A binder for this site on the alphaproteobacterial 2-hydroxychromene-2-carboxylate isomerase/DsbA-like thioredoxin domain protein faces a mixed chemical problem. The surface combines greasy side chains, exposed strand backbone and polar helix faces, and any polar group that gets covered needs a partner to replace water.

Target sequence: MSPRTPSIKIDVWSDVACPWCYLGKKRLDVALDAYARTPEAWPVEVAYHSYQLNPDLPADYEGGHSEYLASRLGMSPEQIQASNQRLSEMGADVGADYRMDRVVISNTLKAHELLHVAKAQGQQAEMKERLLRAYWSEGRRLGCTDELVDLAAEVGLDGPAAREALETGAYRGAVRADLAQAAQYGIRGVPFFVLDGKYGLSGAQKPETLLQALTSVAGEARRAG

Starting nanobody (VHH) sequence: DVQLVESGGGLVQPGGSLRLSCAASGRTSSIKSMGWFRQAPGKEREFIGAIHLSDGFKYYALSEYGRFTISRDNSKNTLYLQMNSLRPEDTAVYYCAANNDNGLVIEESVDYWGQGTLVTVSS

A model of the two together, with the target as the first chain:
Amino acid sequence: MSPRTPSIKIDVWSDVACPWCYLGKKRLDVALDAYARTPEAWPVEVAYHSYQLNPDLPADYEGGHSEYLASRLGMSPEQIQASNQRLSEMGADVGADYRMDRVVISNTLKAHELLHVAKAQGQQAEMKERLLRAYWSEGRRLGCTDELVDLAAEVGLDGPAAREALETGAYRGAVRADLAQAAQYGIRGVPFFVLDGKYGLSGAQKPETLLQALTSVAGEARRAG
Amino acid sequence: DVQLVESGGGLVQPGGSLRLSCAASGRTSSIKSMGWFRQAPGKEREFIGAIHLSDGFKYYALSEYGRFTISRDNSKNTLYLQMNSLRPEDTAVYYCAANNDNGLVIEESVDYWGQGTLVTVSS
């Protein structure tokens, strides 16, 4: 049996429609940049896994963010304002620009299928970032195949191939597999991070916390090897 | 120095719940993290979950996620483990652990161990 190849795996269950997932992704990016600058840092592989906060949302649903919070989640105007302000403040620190007035709430199944298309071509992190920015900053409709194909082309994917995959449901099975794994782990909220297959961390953790966790996991792996 | 004393163990039927406590005493200002481990008969000691005392950040062994919950009182001197949906394989001695830093609480890095409290889940 060969010694372990030196790398750390991070698996992230995430939904584009979750504002904490955008913050969590940006906070993870800060932590990864900081970790990479440490002496003897191990390579880190990040895999994003599908999760749907609202899997029953109609495929053609479109609605404003505040209307969604009020009508579907029962939030008062004061709760909505406080939530949006808190997210905007935290997002500013890490480059997550929340434009809540632009957001179009959409079914995210096709966006998750596209993330699997991107994963197959080694572009998942770029596609994840692009989809989050498109949704939270630009008001793009991520339930719309035409919009998703345009976004895929922007990160260098083959647009016609992406369209075919979305229209045929080629990656729908991969999405279902991620959802099943989340259920098996008891994951009930996102973002959810699994470090090195061993440690589950819930929520959009601060970059300092993620950095310390990465450092600990790498130290543990070095002692094992 | 720091002393950790677990309590709340005992006999419980499958499907039941139990809440364990860990009281920390002595020079507790040095403690940055606390956590729980367990050791079943004939098995290695295994991590359950931990908390950073400064900011309340929690993390768990993936296999135990969802069934077990860590919390603490406002004084920050008592750590709790709430165990739900207990199964016979949860039978073990449960240990409280504490670290002087905010790294992951892994067995080799634990600075202080409690004496353990026995939990028996009997069918």

Numbering runs sequentially along each chain and follows no antibody scheme. All structures and binding outcomes here come from computed interfaces, with no experiment behind them. Each mutant is compared with the working design, the best one so far.

## Leu104Gly

The binder's Leu104, in CDR3, rests against target Tyr199, Ala213 and Ser216, and its backbone hydrogen-bonds to Ser216. Would Leu104Gly be a step backward?

Yes, predicted binding worsens. No reliable binding arrangement emerges. Removing the side chain probably empties a hydrophobic niche and loosens the loop.

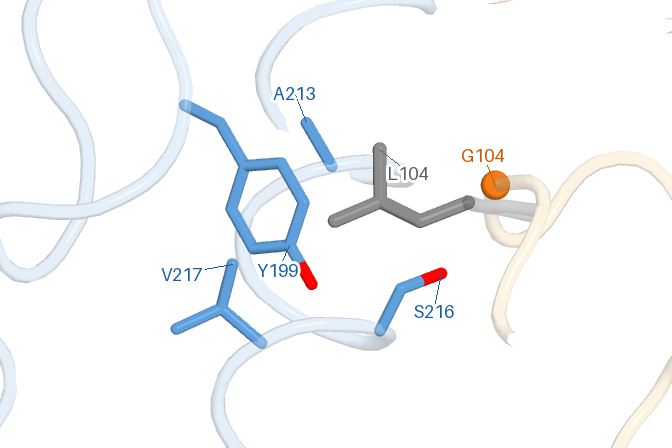
Leu104Gly laid onto the working design's pose, with the old side chain gray, the new residue orange and target Tyr199, Ala213, Ser216 and Val217 blue. Dashes in these pictures mark polar contacts in a single prediction; the text counts only contacts that most of the models share.

## Gly103Ala

Next door in CDR3, Gly103 only grazes target Gln212 and Ser216. Is Gly103Ala an upgrade?

No, it is a predicted downgrade. The binder's placement becomes uncertain. Perhaps even a methyl group crowds the target helix, or the loop needs glycine's backbone freedom.

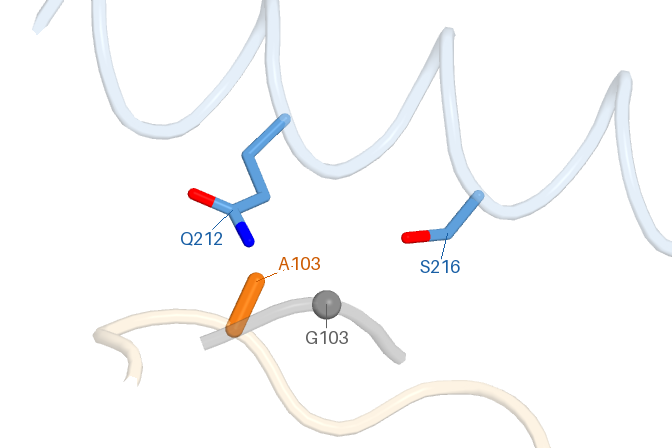
Gly103Ala beside target Gln212 and Ser216.

## Gly103Asn

Gly103Asn puts a polar amide on that same glycine, close to target Gln212 and Ser216. Is this mutant going to bind worse?

Yes, worse in the prediction. It finds no convincing fit, which suggests that hydrogen-bonding capacity cannot make up for losing glycine.

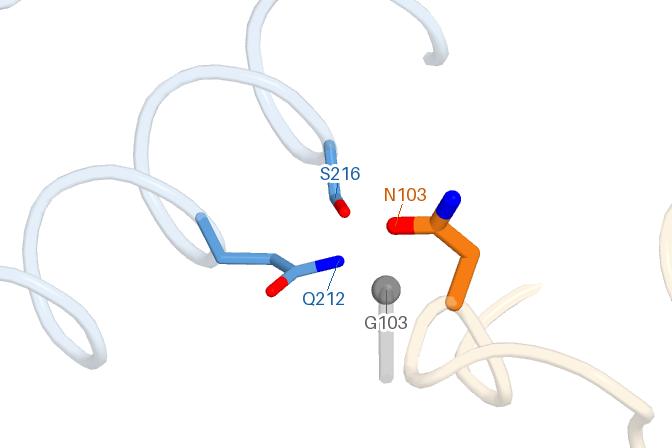
Gly103Asn laid onto the working design's pose, near target Gln212 and Ser216.

## Gly103Tyr

Gly103Tyr introduces an aromatic ring where the binder skims target Gln212 and Ser216. Is it likely to harm binding?

Yes, it is expected to be harmful. The complex is again poorly defined. With small, polar and aromatic replacements all losing, glycine's compactness or flexibility seems to be what matters.

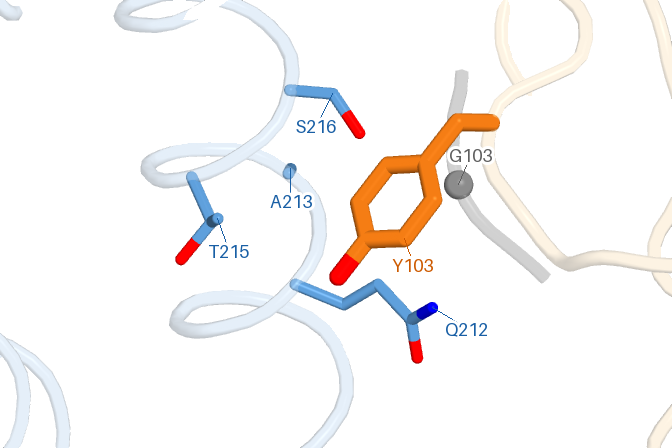
Gly103Tyr laid onto the working design's pose, near target Gln212, Ala213, Thr215 and Ser216.

## Ile106Tyr

Ile106 in CDR3 leans on target Glu220. Is there any binding benefit from Ile106Tyr?

None, it is a predicted liability. No dependable pose is available to explain the loss, though the longer, rigid ring may fit badly against the helix.

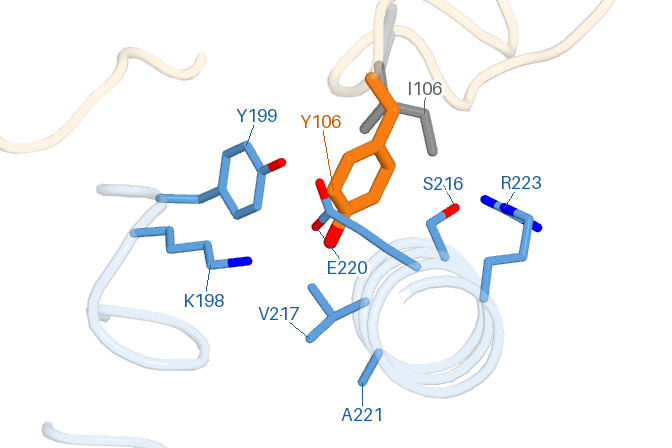
Ile106Tyr laid onto the working design's pose, with target residues including Tyr199, Ser216 and Glu220.

## Leu104Val

Leu104Val shortens the binder side chain that meets target Tyr199, Ala213 and Ser216, while keeping it hydrophobic. Would this set the binder back?

Yes, modelled binding weakens. The nanobody cannot be placed with confidence. Valine branches close to the backbone and, like glycine, may lack the necessary reach.

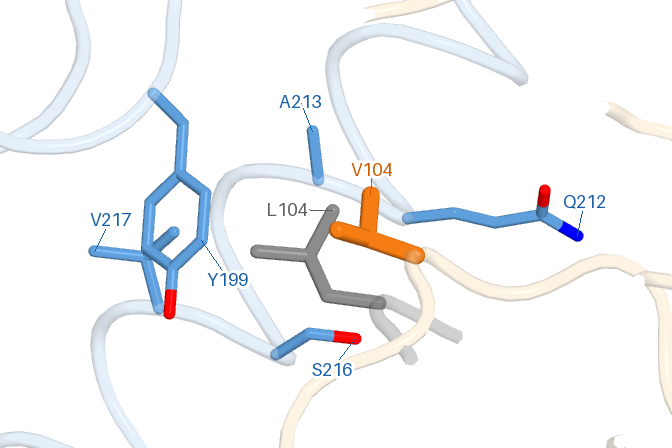
Leu104Val among target Tyr199, Gln212, Ala213, Ser216 and Val217.

## Asn102Phe

Asn102 in CDR3 makes only glancing contact with target Gln212. Does Asn102Phe improve on the working design?

No, it computes as a downgrade. The binding geometry is left unresolved. A large nonpolar ring plausibly suits this polar patch poorly.

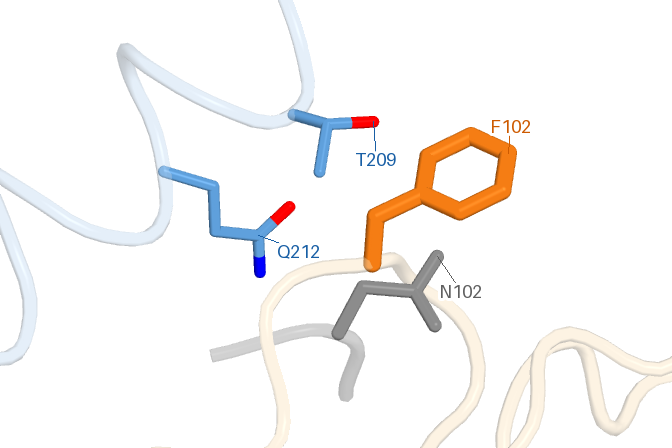
Asn102Phe near target Thr209 and Gln212.

## Glu108Asp

Glu108, farther along CDR3, has no lasting contact with the target. Glu108Asp keeps its charge on a side chain one carbon shorter. Will this mutant bind worse?

No, it is predicted to bind far better, and it becomes the working design. Asp108 lies against target Arg223 and forms a salt bridge with it. Since the charge is unchanged, the gain probably comes from geometry: the shorter, less mobile chain holds its carboxylate where the arginine can meet it.

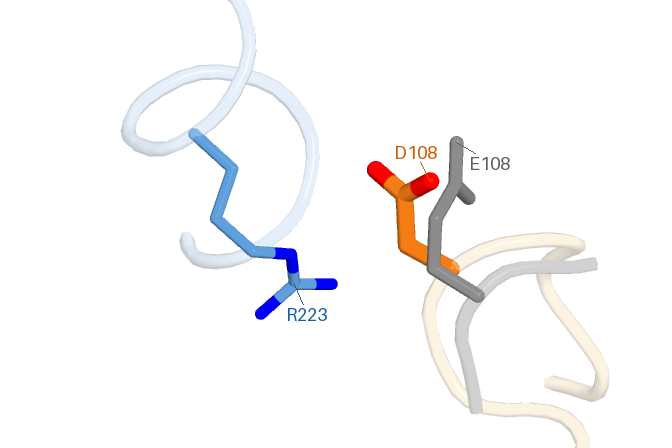
Glu108Asp with target Arg223.

## Tyr59Ala

Tyr59 in CDR2 covers Leu201 on a target strand. Is Tyr59Ala likely to hurt binding?

Yes, the predicted harm is large. No trustworthy pose remains. Losing the ring likely uncovers the leucine and may unsettle the adjacent backbone hydrogen bond between binder Tyr60 and target Gly200.

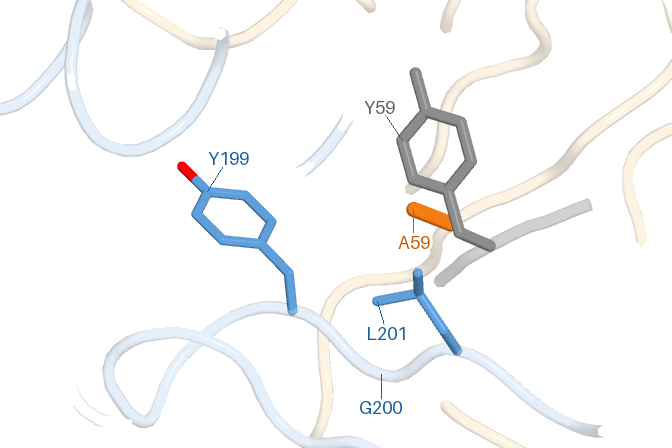
Tyr59Ala opposite target Tyr199, Gly200 and Leu201.

## His52Arg

His52 in CDR2 just brushes target Gln212. Does His52Arg bring any benefit?

Yes, a predicted benefit, and the substitution is carried forward with Asp108. Arg52 hydrogen-bonds to target Thr209 and Gln212. Its length and multiple donors appear to reach polar partners that histidine cannot.

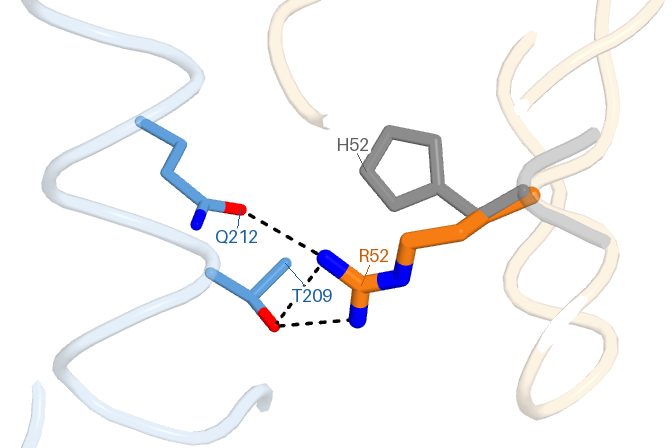
His52Arg with target Thr209 and Gln212.

## Val105Met

Val105 sits between two contacting CDR3 residues but has no steady target partner itself. Would Val105Met be a step backward?

No, in the prediction it is more like standing still, so valine stays. Methionine also fails to engage the target, which probably explains the indifference.

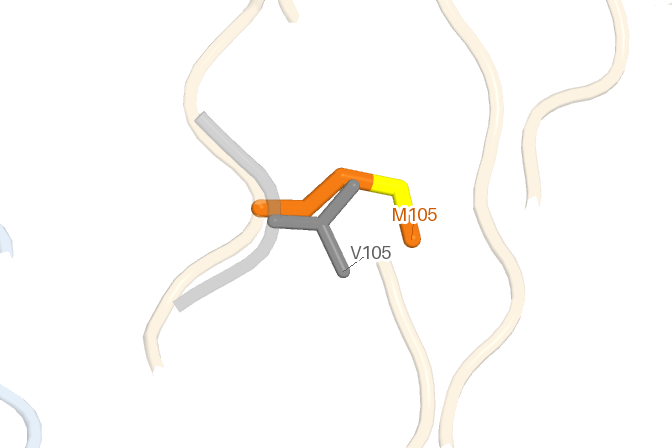
Val105Met, with no target residue close enough to draw.

## Asn102Pro

Asn102Pro constrains the CDR3 backbone where asparagine lightly meets target Gln212. Is this an upgrade?

No, the computed result is a downgrade. Proline still only brushes Gln212, but the binder shifts on the target. Its ring and missing backbone NH may reshape the loop. As phenylalanine also loses here, asparagine's polarity could matter too.

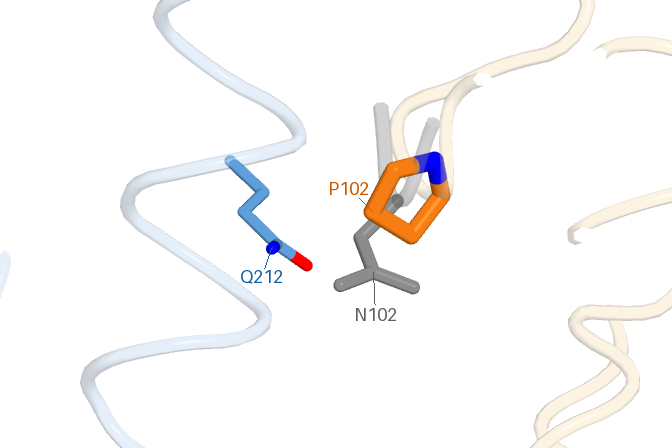
Asn102Pro beside target Gln212.

## Phe57Thr

Phe57 in CDR2 spans target Leu201, Gln205 and Thr209. Is the Phe57Thr mutant going to bind worse?

Yes, far worse by prediction. Threonine keeps only the contact with Thr209. Binder Asp55 gains a hydrogen bond to that same target residue, but this apparently cannot replace the ring's broad coverage.

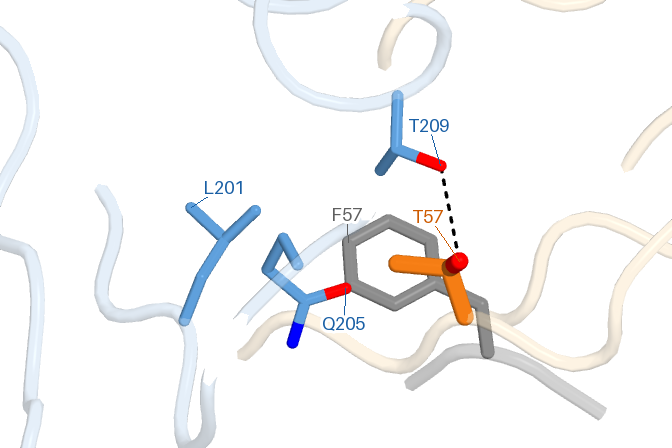
Phe57Thr with target Leu201, Gln205 and Thr209.

## Leu104Phe

Leu104Phe enlarges the binder side chain nestled against target Tyr199, Ala213 and Ser216. Is it likely to be harmful?

No, it is predicted to be neutral, and leucine stays. Phenylalanine preserves leucine's contacts and adds target Val217. Elsewhere, the backbone of binder Asn102 gains a hydrogen bond to target Gln212, while binder Ile106 loses contact with target Tyr199. These changes may cancel out.

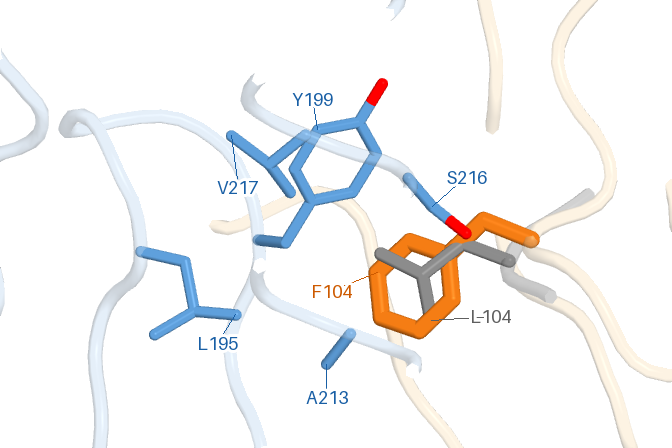
Leu104Phe among target Leu195, Tyr199, Ala213, Ser216 and Val217.

## Gly103Asp

In the working design, Gly103 now only skims target Ser216. Is anything gained from Gly103Asp?

Nothing, it is a liability for predicted binding. Aspartate makes just a faint contact with target Gln212. Like the other replacements here, it probably disturbs the loop's fit while offering little in return.

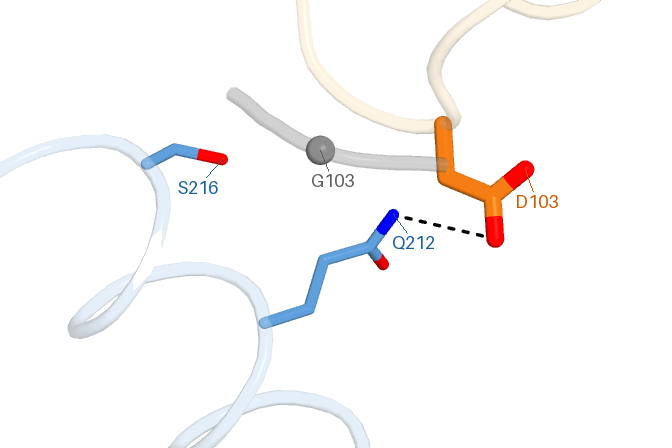
Gly103Asp near target Gln212 and Ser216.

## Ser109Glu

Ser109 in CDR3 has no consistent contact with the target. Would Ser109Glu, which places a second acid beside binder Asp108, be a step backward?

No, it is a predicted step forward and is kept. Glu109 joins Asp108 in contacting and salt-bridging target Arg223, and binder Tyr59 gains contact with target Tyr199. Arginine's broad charged group can serve two carboxylates, which likely helps secure this end of the loop.

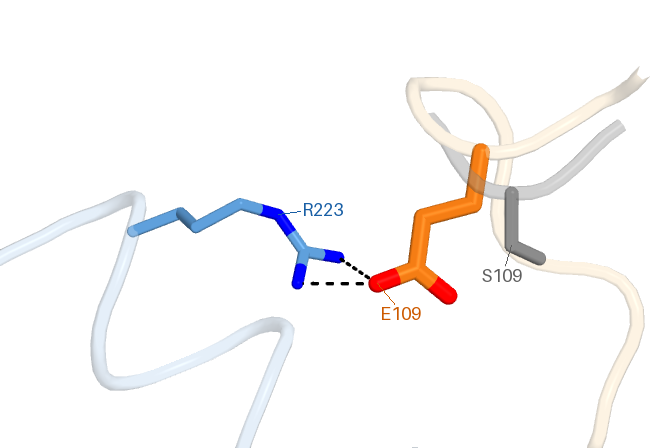
Ser109Glu with target Arg223.

## What this target wants

The best design carries His52Arg/Glu108Asp/Ser109Glu. It has a confidently modelled interface and is predicted to bind far better than the start.

Final sequence: DVQLVESGGGLVQPGGSLRLSCAASGRTSSIKSMGWFRQAPGKEREFIGAIRLSDGFKYYALSEYGRFTISRDNSKNTLYLQMNSLRPEDTAVYYCAANNDNGLVIEDEVDYWGQGTLVTVSS

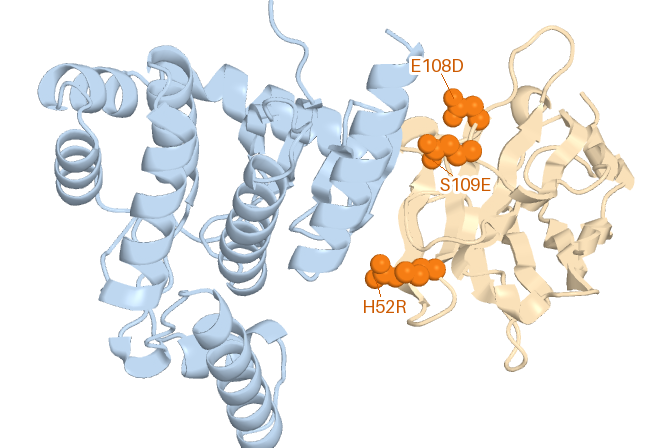
The whole final complex, with the target pale blue, the binder pale orange and the His52Arg/Glu108Asp/Ser109Glu side chains as orange spheres.

The predictions favor aromatic rings at binder positions 57 and 59, covering target Leu201, and a large hydrophobic residue, leucine or phenylalanine, at 104 against target Tyr199 and Ala213. Around this core, they favor arginine at binder position 52 for target Thr209 and Gln212, and aspartate at 108 with glutamate at 109 for target Arg223.

The framework also contributes, although no mutant tests it. Binder Tyr60 and Leu62 pair their backbones with target Gly200 and Lys198, while binder Phe47 and Tyr65 rest on target Tyr199 and Phe192, respectively.

In the binder, the predictions argue against shrinking positions 57, 59 or 104, putting tyrosine at 106, or putting phenylalanine or proline at 102. Position 105 tolerates methionine, but glycine is favored at 103 over every replacement tried, so a residue with little contact is not necessarily free to change.